Mutating an antibody Fv against RaiA

The target was the bacterial ribosome-associated translation inhibitor RaiA.

Target sequence: MKVTLTTRHFEPTQALKERIDKKLGRLDKFGRIDHLEIILELDGRIRKAELIAKLRHEVLTAKGEDHNIYNAFLIAYRKLEHQLRNYEERITSHHK

Starting Fv, numbered sequentially along each chain: VH: EVQLVESGGGLVQPGGSLRLSCAASGFSVFNVEIHWVRQAPGKGLEWLGEIDAEEGKTDYADSVKGRFTISADTSKNTAYLQMNSLRAEDTAVYYCARLASFSYTRALGYWGQGTLVTVSS VL: DIQMTQSPSSLSASVGDRVTITCRASQDIYSNLAWYQQKPGKAPKLLIYSASSLASGVPSRFSGSGSGTDFTLTISSLQPEDFATYYCQQYYSDIQTFGQGTKVEIK

Co-folded model of the target and the binder:
Amino acid sequence: MKVTLTTRHFEPTQALKERIDKKLGRLDKFGRIDHLEIILELDGRIRKAELIAKLRHEVLTAKGEDHNIYNAFLIAYRKLEHQLRNYEERITSHHK
Amino acid sequence: EVQLVESGGGLVQPGGSLRLSCAASGFSVFNVEIHWVRQAPGKGLEWLGEIDAEEGKTDYADSVKGRFTISADTSKNTAYLQMNSLRAEDTAVYYCARLASFSYTRALGYWGQGTLVTVSS
Amino acid sequence: DIQMTQSPSSLSASVGDRVTITCRASQDIYSNLAWYQQKPGKAPKLLIYSASSLASGVPSRFSGSGSGTDFTLTISSLQPEDFATYYCQQYYSDIQTFGQGTKVEIK
Repeated sequence: MKVTLTTRHFEPTQALKERIDKKLGRLDKFGRIDHLEIILELDGRIRKAELIAKLRHEVLTAKGEDHNIYNAFLIAYRKLEHQLRNYEERITSHHK
Repeated sequence: EVQLVESGGGLVQPGGSLRLSCAASGFSVFNVEIHWVRQAPGKGLEWLGEIDAEEGKTDYADSVKGRFTISADTSKNTAYLQMNSLRAEDTAVYYCARLASFSYTRALGYWGQGTLVTVSS
Repeated sequence: DIQMTQSPSSLSASVGDRVTITCRASQDIYSNLAWYQQKPGKAPKLLIYSASSLASGVPSRFSGSGSGTDFTLTISSLQPEDFATYYCQQYYSDIQTFGQGTKVEIK
């Protein structure tokens, strides 16, 4: 899985990068992600996260917002993880 | 600078117990997985388990499950390996390790120097 | 558990030779494979992650390839400091496993 992290309007702390790195490492088990793009943004008081997973036949996207950037990321992460599980279920059910 | 230092190794009798420590610096053990890996003399590497202190999650290899427990104390920035019911085949150098920085994988990029555990009658 | 099988178990080569080590997984692990170098009395050092990504500070003569079940570590021009044992590792499963190792000896 190739990963691109883009941050807008802030410098992420070392701790933030480590926690994100850890969580994204656990997505590597889905195996079918060619590229994952993470976009983190400060927009006034709102922290925004967007995750874009490029698979061979499909693009999955998830967004999260919170006053805390890591929580915004977690919201997006959980939505993406759910989509990835549904994708795996669809593929598994077609491999009779 | 990321560093991991194992301590607590030594000589122990079969059936005994020993607790190893993995003191971390340059990062918080809360933010990353800490893994334990051992190497018996003249043998290959054997993964033992891991802890994610943030999520409270542990995983263990079958060979040590039920006998070994991994824990972390974030206030001391230290992970522990509690080893019970020790056997001669547990004789090894024990390493702690953490995932590589910004690899976005669970590959182990930082390792301590190891601590020797000898289980002998 | 996912079994990782390395070959050869040992090899001898001359400085400047191209060296190839293989690793086979007992099931599809996609690209969830790392390669490590270990010198006697030292901790392992990460060389390659994600099957083909070079770890920071690792010389460019090291490269990795493969996906699925079959993986290769290549040293394009063997140097005297490359005398070591090399391990592959899968991290696809929550339960991780290493290959048995490949000892590289320099003639």

All structures and binding outcomes described here were computed, not measured.

The heavy-chain Y104L variant was compared with the starting design, the first incumbent, and its predicted binding was far worse. Like tyrosine, leucine lay against target V3, D21 and L24 and kept a backbone hydrogen bond to D21. The contacts therefore did not explain the loss, though the larger ring may have filled the site better.

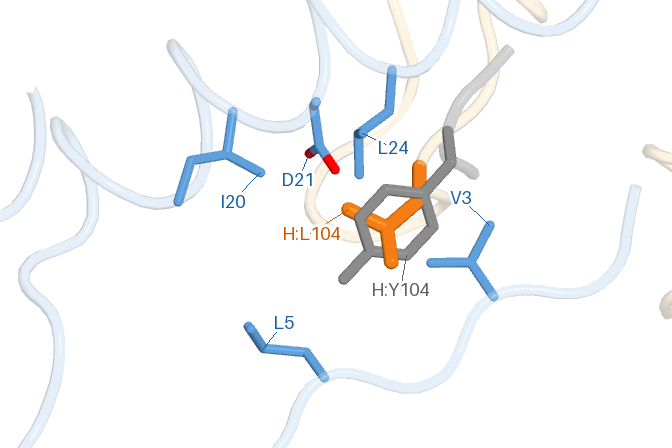
Heavy-chain Y104L, with the old side chain gray, the new one orange, and target V3, L5, I20, D21 and L24 blue. Dashes in these pictures mark polar contacts in a single prediction; the text follows the consensus of the predictions, so the two can differ.

With heavy-chain F102V and Y104N, predicted affinity fell far below the incumbent's. Position 102 lost its packing on target K17 and its backbone hydrogen bond to D21. Position 104 reached target M1 but also let go of D21. Either lost ring could have mattered.

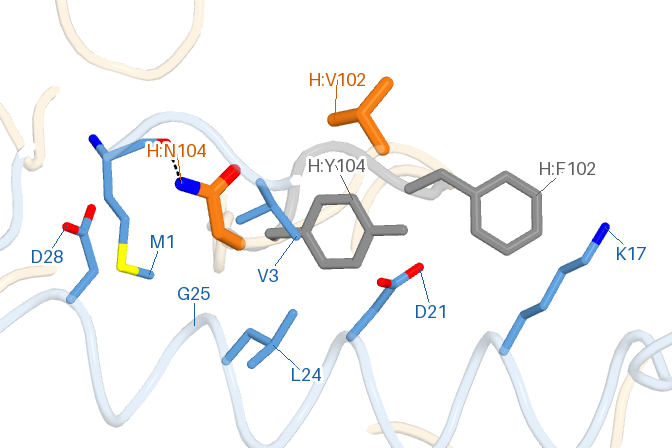
Heavy-chain F102V and Y104N with target M1, V3, K17, D21 and L24.

Heavy-chain N31D was a predicted gain for binding and entered the incumbent. Aspartate kept the contacts with target A15 and R19 and added a salt bridge to R19, plausibly a useful charge match. Nearby, heavy-chain F30 settled against that arginine, while heavy-chain E54 lost its bridge to it.

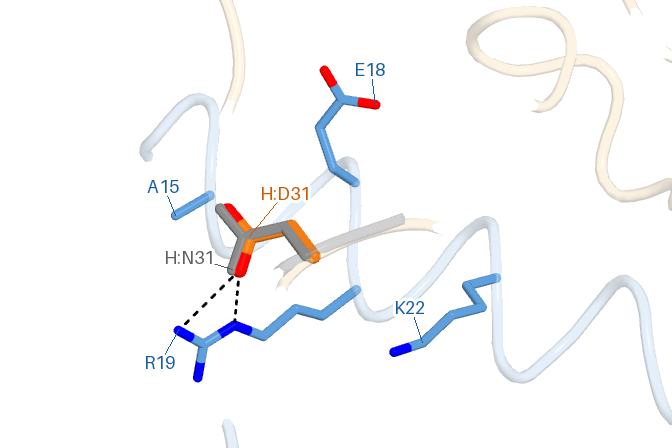
Heavy-chain N31D with target A15, E18, R19 and K22.

The computed verdict on heavy-chain Y104D was much weaker binding. Aspartate still touched target V3 and L24, but placed a negative charge beside target D21. Repulsion probably compounded the loss of the ring.

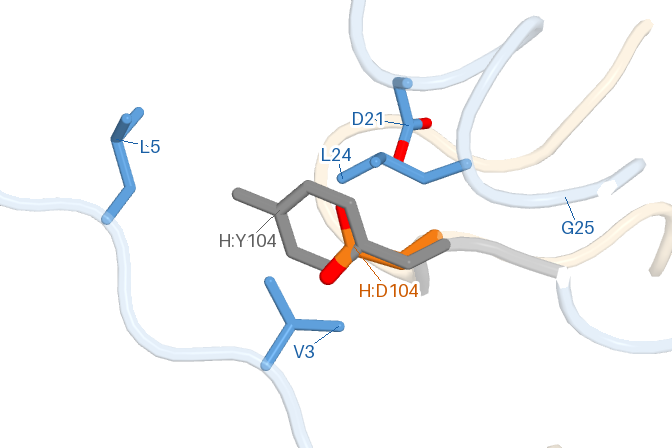
Heavy-chain Y104D with target V3, D21 and L24.

When heavy-chain L99N and light-chain Q96F were made together, modelled binding went up, and both were kept. Leucine had rested on target K22, whereas asparagine only grazed D21 and K22. Neither residue at light-chain 96 touched the target consistently. Elsewhere, heavy-chain E50 gained a salt bridge to target R26 and heavy-chain E55 packed against target K23, although heavy-chain K57 brought its positive charge near R26. The benefit may have been indirect, and neither mutation could be credited alone.

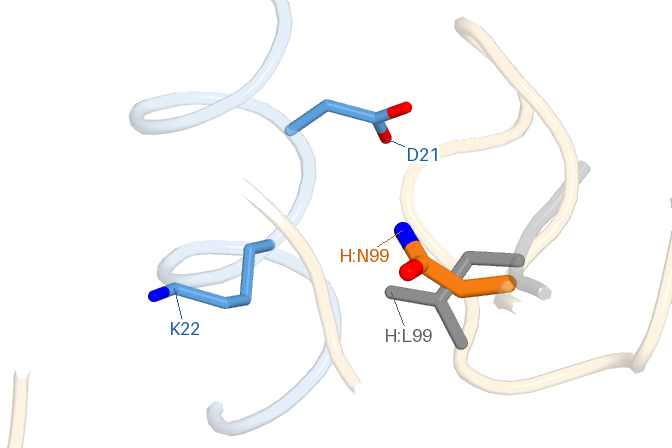
Heavy-chain L99N with target D21 and K22.

Heavy-chain N99D was expected to weaken binding. A neutral amide at the fringe of target D21 became a similarly sized acid, which suggested repulsion between the two carboxylates.

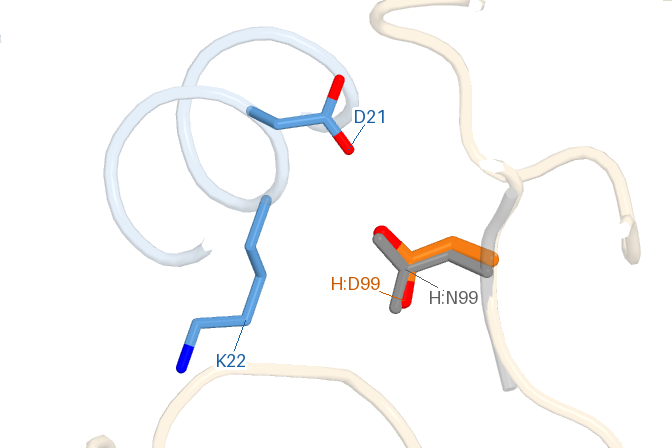
Heavy-chain N99D with target D21 and K22.

The variant with heavy-chain F30W and light-chain Y92F was set against the incumbent, and its predicted binding was about equivalent, so neither was kept. Tryptophan retained the backbone hydrogen bond to target K22 but no longer leaned on R19. Phenylalanine met target K29 as tyrosine had, hinting that the hydroxyl was dispensable.

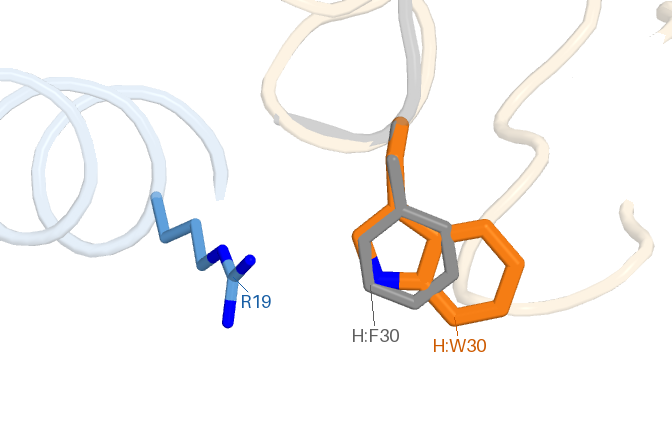
Heavy-chain F30W with target R19.

With heavy-chain S103N and Y104E, computed affinity dropped sharply relative to the incumbent. Position 103 only brushed target D21 before and after, while glutamate held none of the tyrosine's contacts. A charged group seemed ill suited to the nonpolar target V3 and L24, though this step did not separate the mutations.

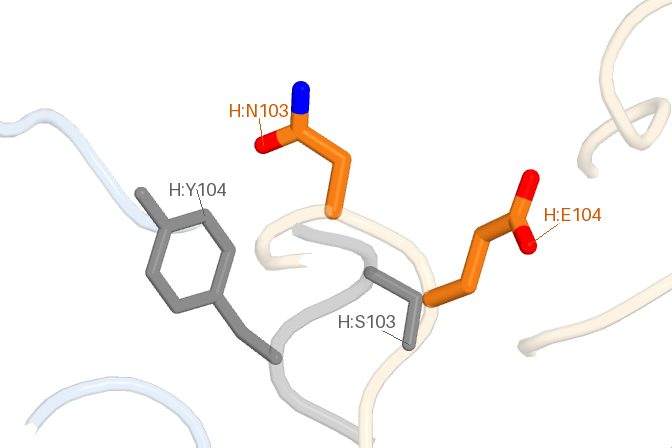
Heavy-chain S103N and Y104E, with the old binder laid onto the new pose and no target residue close enough to draw.

Heavy-chain S103R was roughly binding-neutral in the prediction and was not kept. Arginine might have paired with target D21, but like serine it hardly reached it. Heavy-chain F102 gained packing on target E18 and D21, while heavy-chain S101 lost a hydrogen bond to E18.

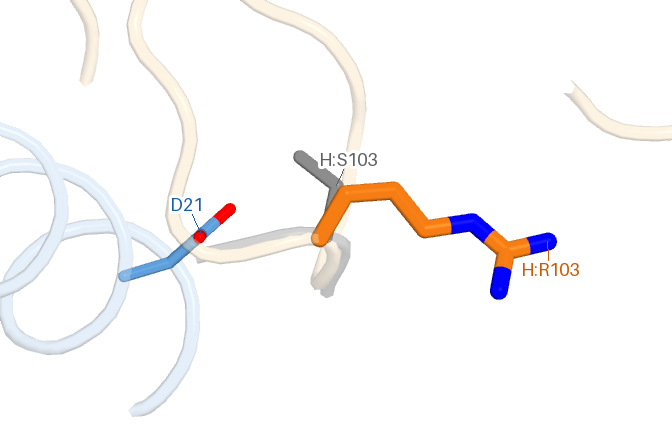
Heavy-chain S103R with target D21.

For heavy-chain Y104L with light-chain Y91G, the verdict was far worse predicted binding. Leucine again preserved the tyrosine's contacts, and glycine gave up a faint touch on target D28. The salt bridge from heavy-chain D31 to target R19 disappeared, as did the hydrogen bond from light-chain N32 to target D28. Y104L alone had already been very costly, so glycine's share was unclear.

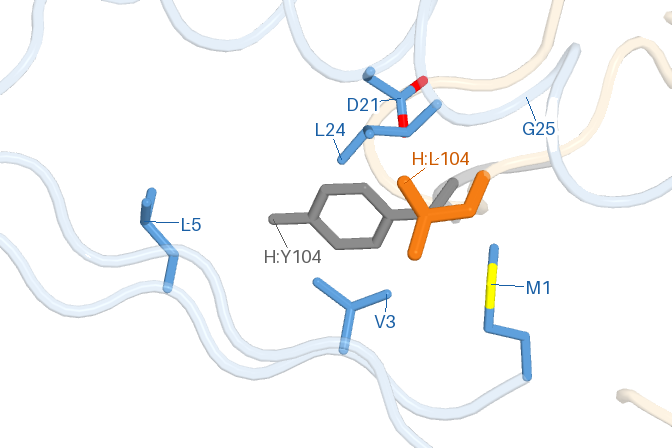
Heavy-chain Y104L with target M1, V3, D21 and L24.

When heavy-chain E54Q was made, modelled binding went down. Glutamate had formed a salt bridge with target K22 and a hydrogen bond to target Y70. Glutamine lay against target R19 and Y70, but lost the bond to Y70 and offered K22 only a hydrogen bond. Since the two side chains are alike in shape, the charge probably mattered.

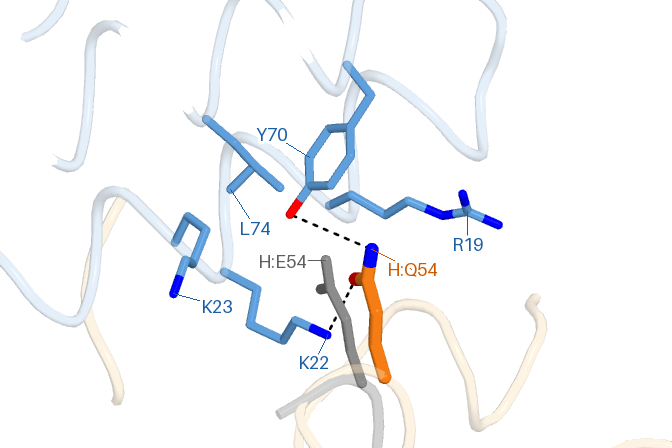
Heavy-chain E54Q with target R19, K22, K23 and Y70.

Light-chain Y30W and I95P were together expected to strengthen binding, and both joined the incumbent. Tyrosine had covered target G31, and the broader tryptophan extended to R32 as well. Position 95 made no lasting target contact in either form. The added packing was a plausible cause, but proline could also have helped by restraining its loop.

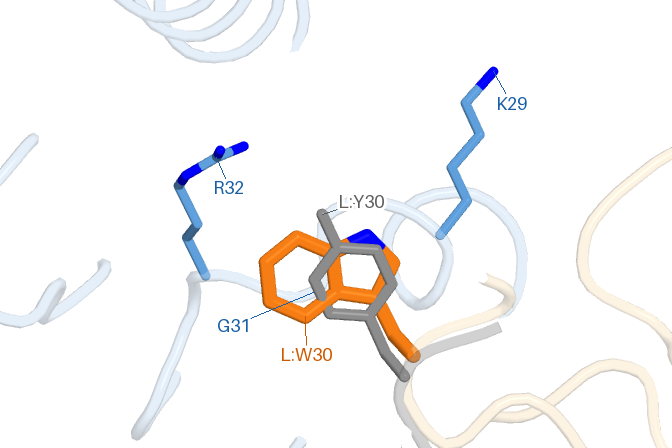
Light-chain Y30W with target K29, G31 and R32.

The heavy-chain D31N reversion was compared with the incumbent, and its predicted binding was about the same, so D31 stayed. Asparagine lost the salt bridge to target R19 but hydrogen-bonded to target E18, and heavy-chain E54 resumed its bridge to R19. The earlier advantage of aspartate thus seemed to depend on the rest of the design.

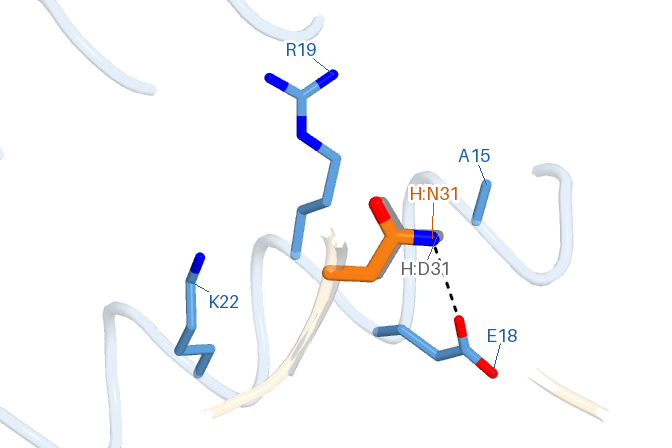
Heavy-chain D31N with target A15, E18, R19 and K22.

With light-chain N32K, predicted affinity decreased relative to the incumbent. Lysine kept asparagine's packing on target D28 and the hydrogen bond to its backbone, and even added a salt bridge. However, packing was lost between light-chain Y92 and target K29, heavy-chain F102 and target D21, and heavy-chain E55 and target K23. Accommodating the longer side chain may have cost more than the charge pair returned.

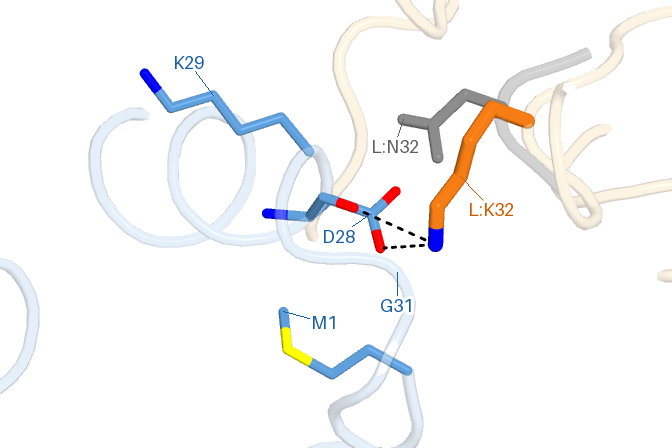
Light-chain N32K with target M1, D28, K29 and G31.

Heavy-chain F30Q with light-chain Y92D was a predicted loss for binding. Glutamine withdrew from target R19, aspartate scarcely met target K29 despite their opposite charges, and light-chain N32 lost its hold on target D28. The earlier aromatic pair had shed the same R19 contact without evident cost, which pointed tentatively to light-chain 92.

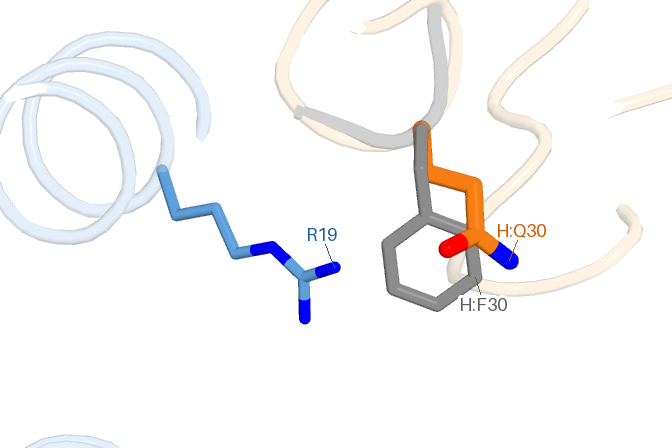
Heavy-chain F30Q with target R19.

The computed verdict on light-chain Y91K was weaker binding. Tyrosine had only skimmed target D28, and lysine found no steady partner. Heavy-chain D52 replaced heavy-chain E50 in bridging to target R26, and heavy-chain E55 lost its bridge to target R78. The tyrosine may have supported the surrounding loops.

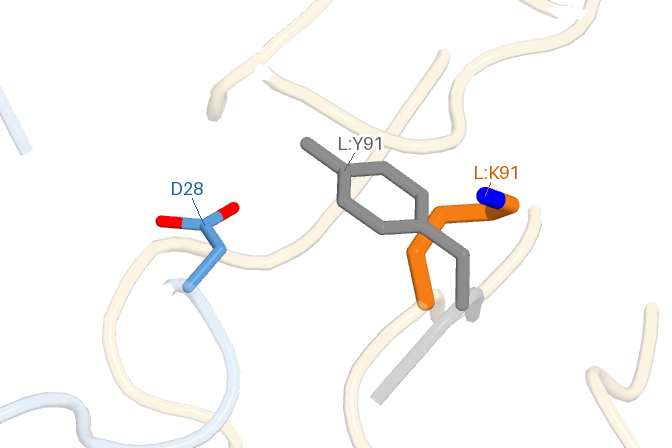
Light-chain Y91K with target D28.

When heavy-chain E33Q and D52Y were made together, modelled binding went down steeply. The acids had formed salt bridges with target R26 and K22, respectively. Their replacements made only glancing contacts, both with target K29 and the tyrosine also with K22, and the Fv adopted a different pose. The two charges together had probably helped to position it.

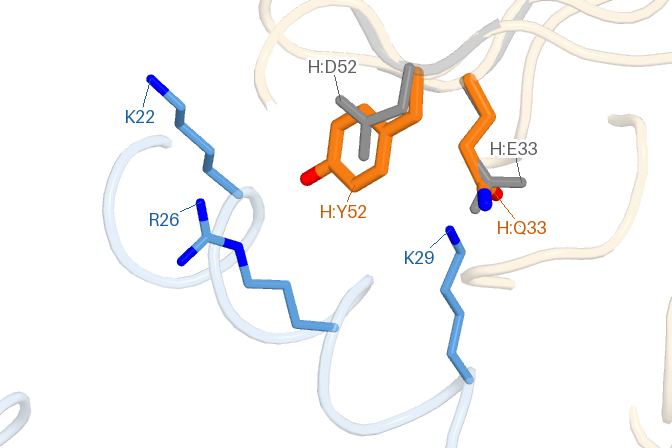
Heavy-chain E33Q and D52Y with target K22, R26 and K29, the old binder laid onto the new pose.

The best design overall carried heavy-chain N31D and L99N and light-chain Y30W, I95P and Q96F. It was predicted to bind far better than the start, with a confidently modelled interface.

Final sequence: VH: EVQLVESGGGLVQPGGSLRLSCAASGFSVFDVEIHWVRQAPGKGLEWLGEIDAEEGKTDYADSVKGRFTISADTSKNTAYLQMNSLRAEDTAVYYCARNASFSYTRALGYWGQGTLVTVSS VL: DIQMTQSPSSLSASVGDRVTITCRASQDIWSNLAWYQQKPGKAPKLLIYSASSLASGVPSRFSGSGSGTDFTLTISSLQPEDFATYYCQQYYSDPFTFGQGTKVEIK

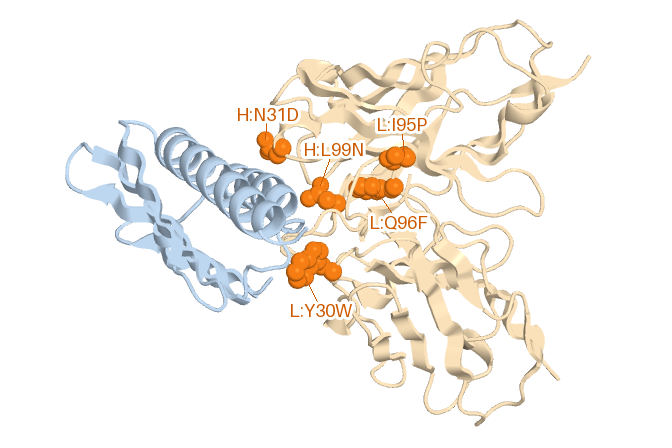
The final complex, with the target pale blue, the binder pale orange, and side chains that differ from the start as orange spheres.

The predictions favored tyrosine at heavy-chain 104, against target V3, D21 and L24, and every variant replacing it fared far worse. They also favored acids at heavy-chain 33, 50, 52, 54 and 55, facing the target's basic K22, K23, R26 and R78, although only position 54 was tested alone. Heavy-chain 31, beside target R19, accepted aspartate or, later, asparagine.

Around these, the favored design placed aromatic rings at heavy-chain 102 against target K17 and D21, at light-chain 92 against target K29, and at light-chain 30, where tryptophan spanned target G31 and R32. Near target D28, the predictions preferred light-chain N32 and Y91 to lysine, even when lysine made a salt bridge. They disfavored neutralizing the acidic heavy-chain patch, and putting an acid at heavy-chain 99 or 104, close to target D21.